The surface this nanobody covered was made of a short loop and two helices, with methionines and leucines lying among acidic and polar side chains. It belonged to ClpS, the ATP-dependent Clp protease adapter protein, from Hyphomicrobiales. All the structures and binding effects I describe were computed, and none was checked by experiment.

The target sequence: MPPVSRRLAAGPDGEGNGDGGKSGVETGTVTKTRPKTKRPSLYRVLLLNDDYTPMEFVVLVLQDVFNKSREDAMQIMLHVHQTGVGECGVYPYEVAETKVTRVMDTARKNQHPLQCVMEKQ

The starting nanobody: QVQLVESGGGLVQAGGSLRLSCAASGSALNSGFYGWYRQAPGKERELVAAILLGIGLTYYADSVKGRFTISRDNAKNTVYLQMNSLKPEDTAVYYCAAGKNISPDYYWGQGTQVTVSS

Structure prediction before any mutation:
Amino acid sequence: MPPVSRRLAAGPDGEGNGDGGKSGVETGTVTKTRPKTKRPSLYRVLLLNDDYTPMEFVVLVLQDVFNKSREDAMQIMLHVHQTGVGECGVYPYEVAETKVTRVMDTARKNQHPLQCVMEKQ
Amino acid sequence: QVQLVESGGGLVQAGGSLRLSCAASGSALNSGFYGWYRQAPGKERELVAAILLGIGLTYYADSVKGRFTISRDNAKNTVYLQMNSLKPEDTAVYYCAAGKNISPDYYWGQGTQVTVSS
């Protein structure tokens, strides 16, 4: 009868990892010595103009995806029209990426070439 | 292509009223953006009122809220700006503009002068 199957420990070398841990490691982690916390990077989300996307669609997207008031959505839409690019908001990476994806998906479902991009602030 | 012709400007005393008209000729625009802009001497052109016809959304600049009303008569292809309680600072050339897409296809009228005297 073979012995109970035991997980064979890794190879026969189990030499002492005598330096791996220091009991006093907490001194190294007592960490007033650590530089400051880093704030998450923020990303601006932009709309680009084109020759085919209706102005009304852009206003609706700004209200729905970016929660803009009527007034702000109108102004951003006109800025995109006039200058070629308009800022929709500034967000952490994952939120910005989700908003870009939502804009791109709804634009393509409605057969509009509207482009939405994000860039680090 | 669309042509826009403004009318209804003139001289009026403070506290008075004017109605501007913007008649669109060419292709009828049953949706899209119509806006009234104004430009006083030495100042940049500013949007004072707008309507997005397809969704019925209206916009007014803070300086004109409660005094100006934008409207459209679809049968006549005409957009109006009713201006009440006029002030000297409303003195400007008023322009009608129209657009459908976020492209540079943006049509402007020639402008109509509004002068509000004290």

Numbering runs sequentially along each chain, without an antibody scheme. Positions refer to the binder, and names such as M55 refer to the target unless I say otherwise. At the outset, CDR3 lay along the target's loop from N49 to T53, while CDR1 and CDR2 met the helices. At each step, a script made substitutions in the parent sequence, meaning the best design so far.

We begin with L to Y at position 57 and I to E at position 102. The leucine rested against R70. The isoleucine nestled among N49, D50, T53, M55 and V58, making a backbone hydrogen bond with T53. Computed against the parent sequence, the pair was strongly negative for binding. No reliable pose emerged, perhaps because glutamate brought a negative charge into a partly greasy site beside D50.

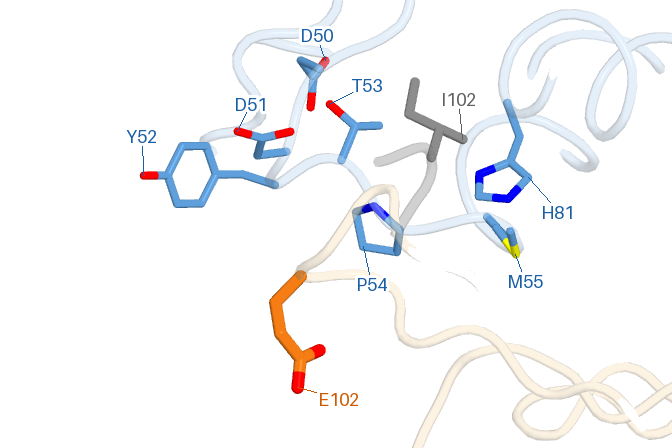
I to E at position 102, overlaid on the parent's pose near D50, T53 and M55, with the old side chain gray, the new one orange and target residues blue. These views use one predicted model apiece and draw its polar contacts as dashes; only those that persist from model to model count as bonds in the text.

Next came I to T at position 55, which touched L60, and Y to G at position 59, which lay across E71, M74 and Q75 and hydrogen-bonded to Q75. The predicted change in binding was a decrease. Threonine only grazed E56, and glycine kept just a faint touch on the helix. Removing nonpolar surface at both positions probably outweighed the contacts gained elsewhere.

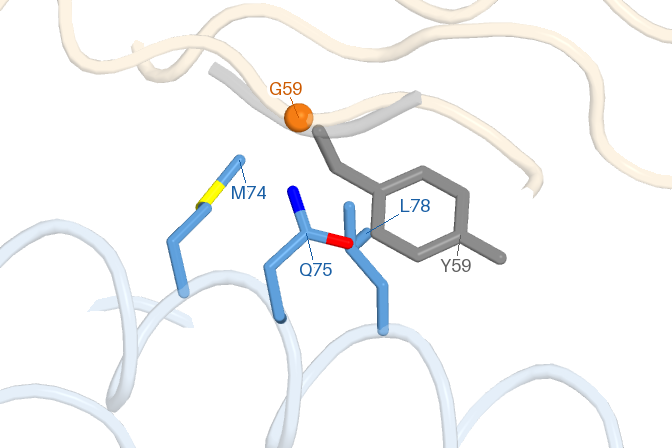
Y to G at position 59 beside M74, Q75 and L78, with the old binder overlaid on the new pose.

The third step paired L to W at position 52 with N to I at position 101. The leucine sat against E56, V59 and M74, and the asparagine against D51, Y52 and T53. Adding these substitutions was expected to make binding much weaker. The model could not place the binder with confidence. Tryptophan may have been too large for the space between the helices, though either change could have been responsible.

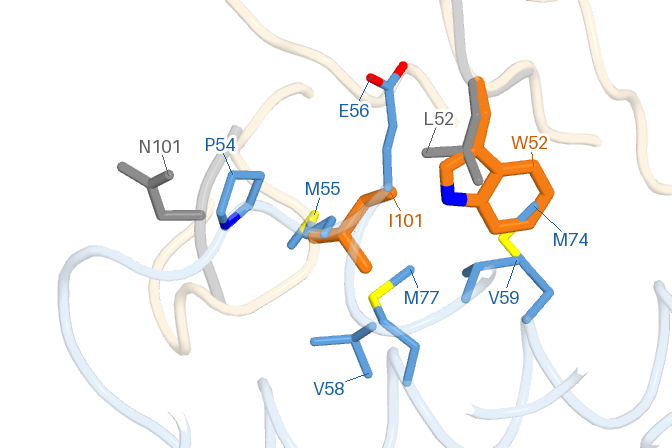
L to W at position 52 and N to I at position 101, overlaid on the parent's pose near P54, E56, V59 and M74.

Then came G to N at position 54, whose backbone hydrogen-bonded to E56, and I to D at position 102, the residue beside M55 and V58. The computed effect on binding was heavily negative. Again there was no dependable pose. Aspartate plausibly posed the same charge problem as glutamate, and replacing glycine may have strained the CDR2 turn.

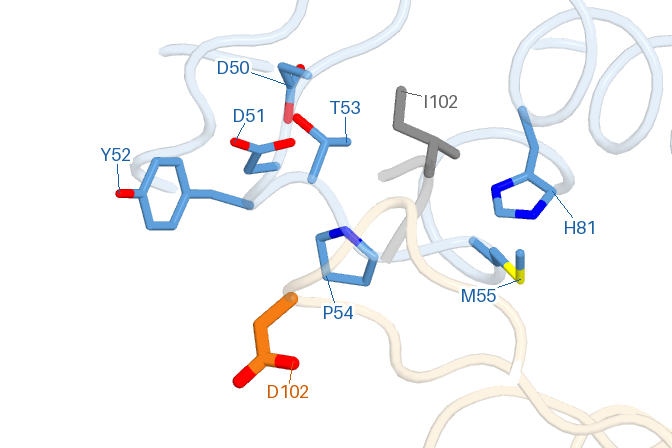
I to D at position 102, overlaid on the parent's pose near D50, T53 and M55.

Step five combined L to Y at position 52 with G to Y at position 54, both in contact with E56. The prediction was a large decrease in binding. With no trustworthy pose to inspect, I can only suggest that the rings crowded a loop lying close against the helix.

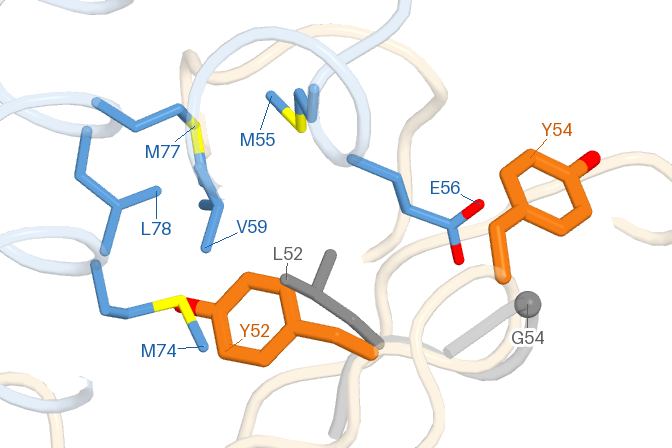
L to Y at position 52 and G to Y at position 54, overlaid on the parent's pose near E56, V59 and M74.

We turn to G to Y at position 32, another backbone partner of E56, and L to D at position 57, next to R70. Together they were expected to leave binding far weaker. Aspartate might in principle pair with arginine, but no convincing pose supported that. The bulk added to CDR1 was one possible obstacle.

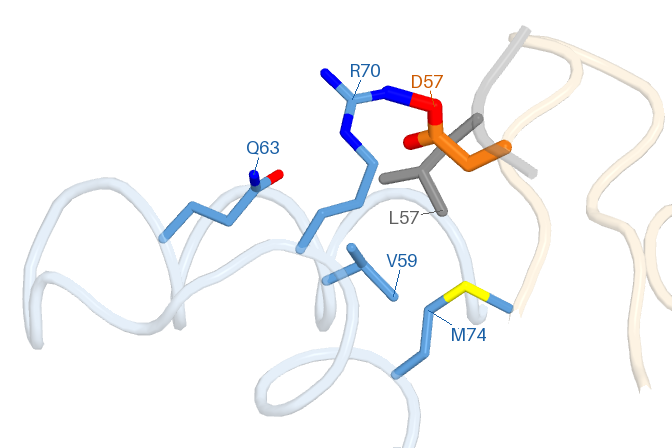
L to D at position 57, with V59, Q63, R70 and M74.

Step seven made F to W at position 33 and K to L at position 100. The phenylalanine lay on M55, M74, M77 and L78, while the lysine shared a backbone hydrogen bond with M55. Relative to the parent sequence, the computed result was sharply negative for binding. Tryptophan kept M55 and reached H81 but left the rest of that patch, and leucine merely brushed P54, without the backbone bond. CDR2 contacts shifted too, suggesting that the binder had been nudged out of its seat.

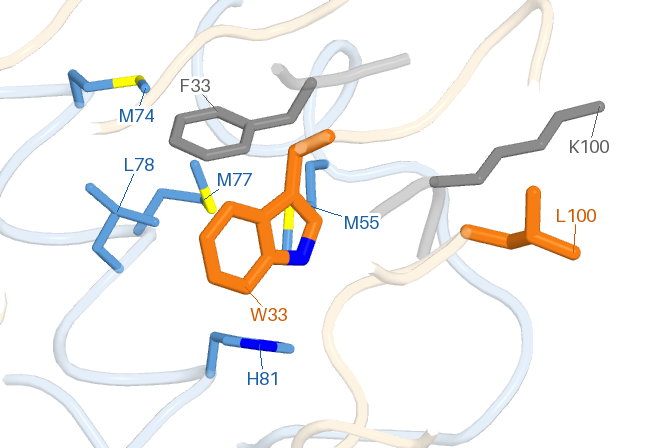
F to W at position 33 and K to L at position 100, with M55, M74, M77, L78 and H81.

The following step tried I to L at position 55, against L60, and I to V at position 102, which reached T53 and V58. Modelled binding showed a decrease. Leucine added contacts with E56, V59 and R70. Valine kept the backbone bond to T53 and gained one to H81, but no longer packed against T53 or V58, and the binder's F33 lost M74 and M77. The shorter side chain may have left its site underfilled.

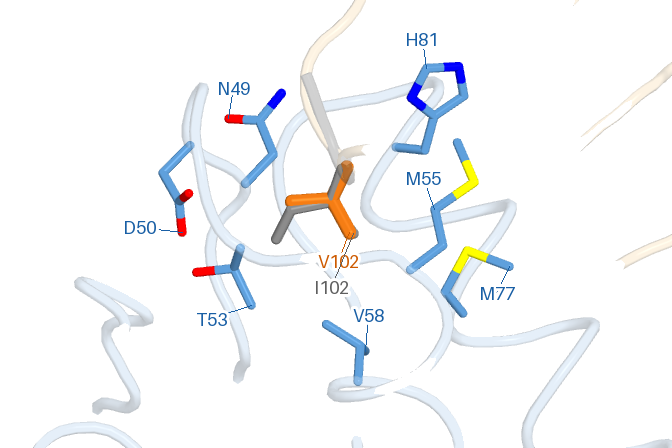
I to V at position 102, with N49, T53, M55 and V58.

Step nine brought N to W at position 101, along D51, Y52 and T53, and P to R at position 104, which scarcely reached D51 and H81. These substitutions were predicted to make binding tighter, and the variant became the parent sequence. Tryptophan extended the loop contact to P54, while arginine lay against D51 and hydrogen-bonded to its backbone. The binder's I102 also gained V80 and H81. A broad ring and a positive charge probably suited this acidic loop, although their contributions could not be separated.

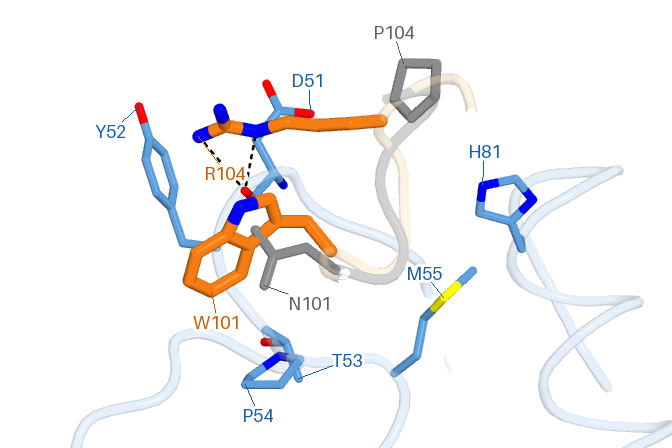
N to W at position 101 and P to R at position 104, with D51, Y52, T53 and P54.

From there we had F to Y at position 33, now on M55 and L78, and R to L at position 104, the partner of D51. Computed against the new parent sequence, this was strongly negative for binding. Tyrosine kept the same neighbors, and leucine still touched D51 but lost the hydrogen bond. Losing that bond and the charge may have mattered, as may placing a hydroxyl in a nonpolar patch.

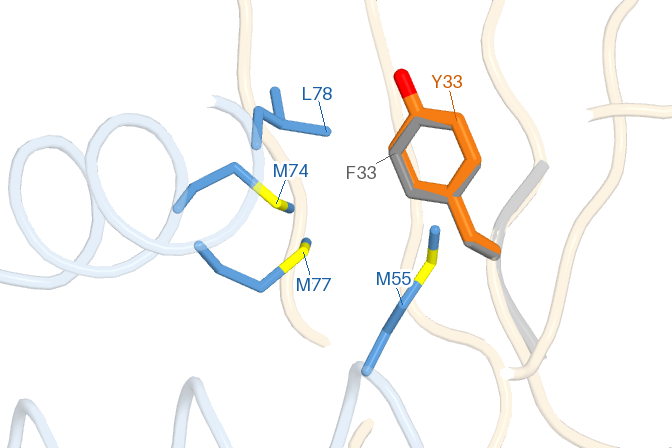
F to Y at position 33, with M55, M74, M77 and L78.

Step eleven joined I to V at position 55, then touching V59 and L60, with W to I at position 101, which spanned D51 through P54. The predicted change was a steep fall in binding. The pose became uncertain, as it had when isoleucine last occupied position 101. Branching close to the backbone might have suited that position poorly, but each case included another substitution.

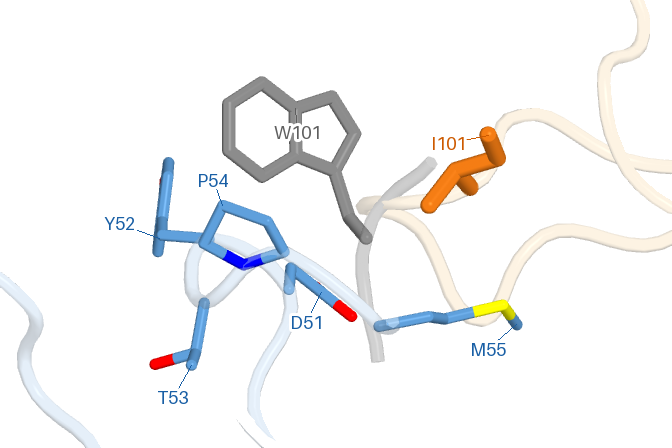
W to I at position 101, with D51, Y52, T53 and P54.

Next were L to F at position 52, amid E56, V59 and M74, and I to P at position 102, backbone-bonded to T53. Adding them was expected to weaken binding greatly. No credible pose was found. Proline lacks the backbone NH that such pairing can use, and another aromatic ring at position 52 again raised the possibility of crowding.

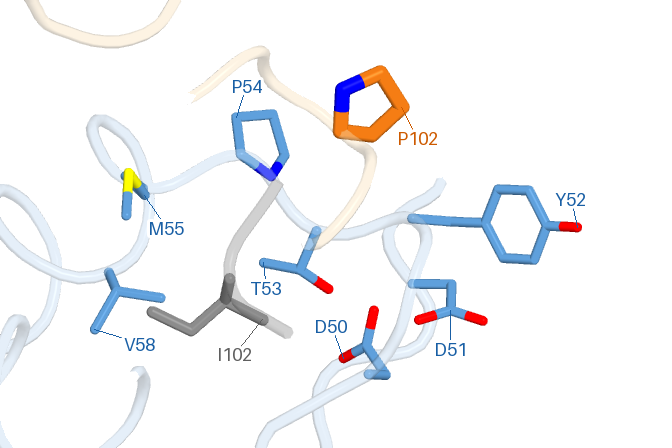
I to P at position 102, overlaid on the parent's pose near D50, T53, M55 and V58.

Step thirteen made L to V at position 57, against R70, and S to G at position 103, which touched N49 and hydrogen-bonded to D50 and D51. The computed outcome was positive for binding, and both substitutions joined the parent sequence. Valine kept R70, and glycine retained only the backbone bond with D50. Positions 32, 53 and 54 lost their hydrogen bonds to E56, while positions 33, 52 and 55 gained packing on M77, M55 and E56, respectively. Glycine may have let the binder settle differently, but the contacts did not clearly explain the gain.

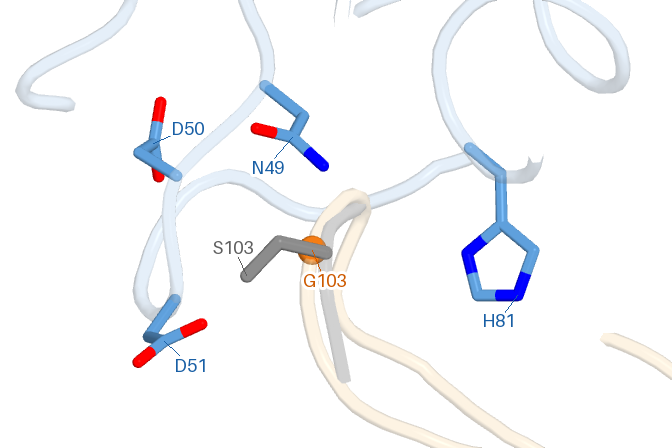
S to G at position 103, with N49, D50, D51 and H81.

Then came K to F at position 100, backbone-bonded to M55, and I to W at position 102, whose neighbors now included V58, M77, V80 and H81. The forecast for binding was a decrease. Phenylalanine kept the bond and added P54. Tryptophan reached deeper, to L47, L48 and L114, and hydrogen-bonded to the backbone of M77. Yet positions 33, 52 and 101 let go of M77, M55 and D51, so the deeper fit may have come at its neighbors' expense.

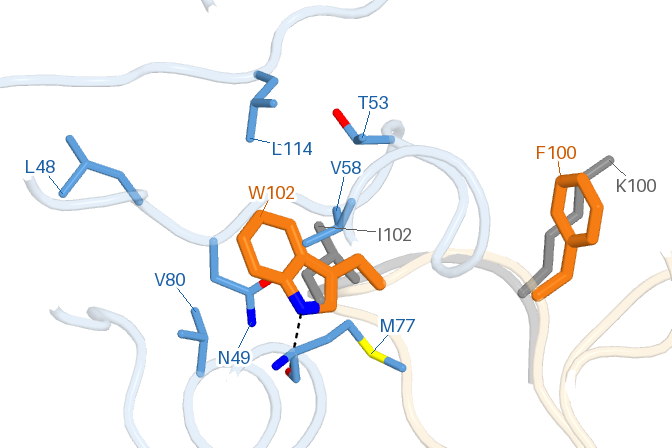
I to W at position 102 and K to F at position 100, with L48, V58, M77, V80 and L114.

Step fifteen repeated I to W at position 102, this time with T to Q at position 58, which only skimmed R70 and M74. This combination was predicted to make binding much weaker. Glutamine found no stable contact. Tryptophan made the same deep contacts and the same neighboring ones disappeared, which pointed to it as their likely disruptor. The contacts did not explain why this pair fared worse.

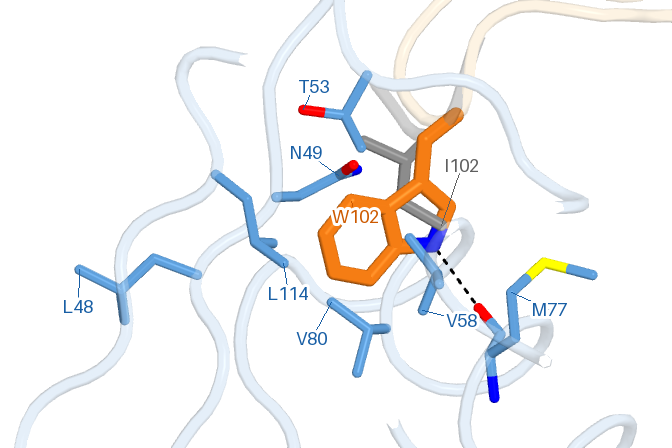
I to W at position 102, with L48, V58, M77, V80 and L114.

We come to Y to F at position 59, lying on M74 and Q75, and G to P at position 103, backbone-bonded to D50. Against the parent sequence, the calculation was very negative for binding. The binder had no well-defined pose. Proline's rigid backbone seemed a likelier cause than the missing hydroxyl, although neither was tested alone.

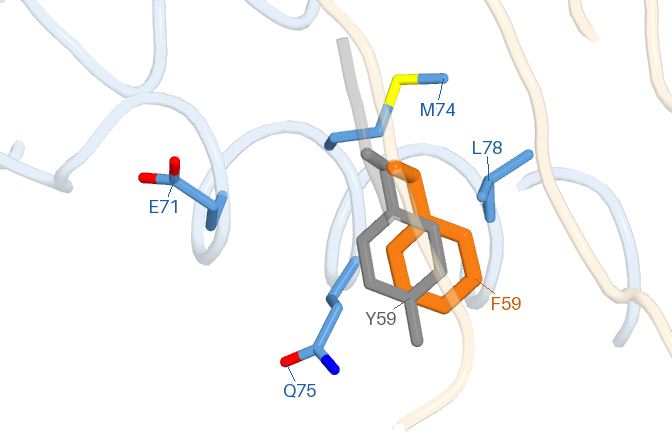
Y to F at position 59, with E71, M74, Q75 and L78.

Step seventeen took I to T at position 102, in the pocket by V58 and M77, and G to E at position 103, beside D50. Predicted binding showed a large decrease. Threonine left the pocket and barely met D51, while glutamate's backbone bonded to H81 instead of D50. Positions 100 and 104 also lost their hydrogen bonds. Less nonpolar bulk and more negative charge probably dislodged CDR3.

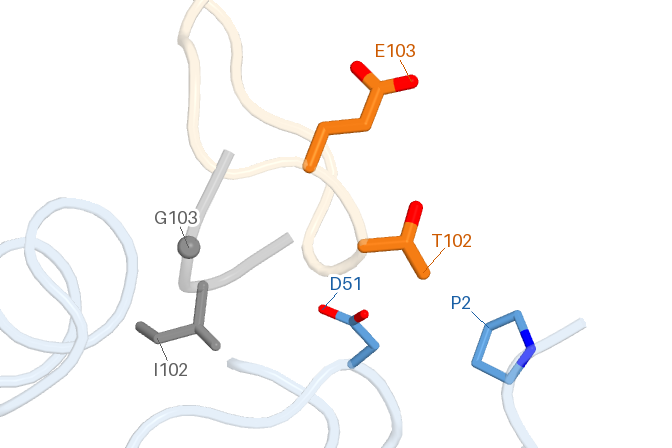
I to T at position 102 and G to E at position 103, with P2 and D51 and the old binder overlaid on the new pose.

Another step paired K to S at position 100, bonded to M55, with R to I at position 104, bonded to D51. These substitutions were expected to make binding far weaker. Serine preserved its backbone bond, whereas isoleucine, like leucine earlier, touched D51 without a hydrogen bond. Both changes removed positive charge near an acidic surface, a plausible reason for the loss.

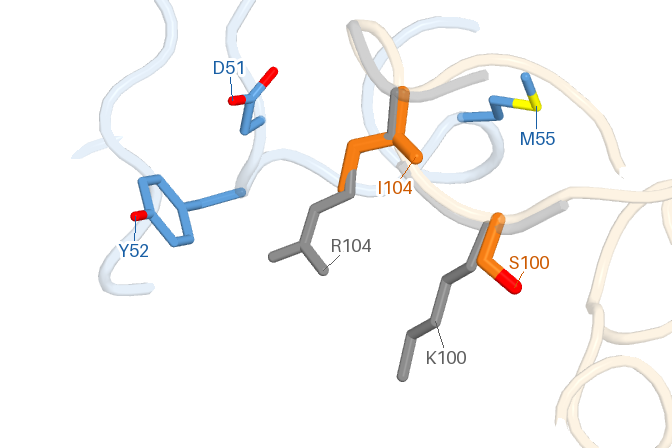
R to I at position 104 and K to S at position 100, with D51, Y52 and M55.

The best design overall was therefore the one from step thirteen, carrying the binder's V57, W101, G103 and R104. It had a confidently modelled interface and far better predicted binding than the start.

Its sequence: QVQLVESGGGLVQAGGSLRLSCAASGSALNSGFYGWYRQAPGKERELVAAILLGIGVTYYADSVKGRFTISRDNAKNTVYLQMNSLKPEDTAVYYCAAGKWIGRDYYWGQGTQVTVSS

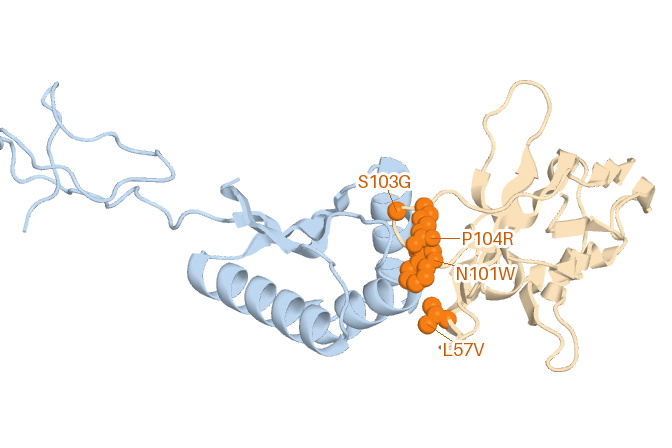
The whole final complex, with the target pale blue, the binder pale orange and the side chains that differ from the start as orange spheres.

So what did this target want? Since substitutions always came in pairs, each preference remains an inference. The predictions favored a CDR3 with backbone bonds to M55, T53 and D50 and a medium-sized hydrophobic side chain, isoleucine, at position 102 against V58, M77 and V80. Around it they favored lysine at 100, a broad tryptophan at 101, a flexible glycine at 103 and arginine at 104 facing D51. On the helices, they favored phenylalanine at 33, compact aliphatic residues at 52, 55 and 57, and tyrosine at 59 over M74 and Q75.

They argued against acidic residues or proline at 102 and 103, smaller or much larger residues at 102, aromatic rings at 52, larger rings at 33, isoleucine at 101 and aliphatic replacements for the arginine at 104. Extra contacts at one position were not enough to improve predicted binding, so the fit of the neighboring residues deserved equal attention.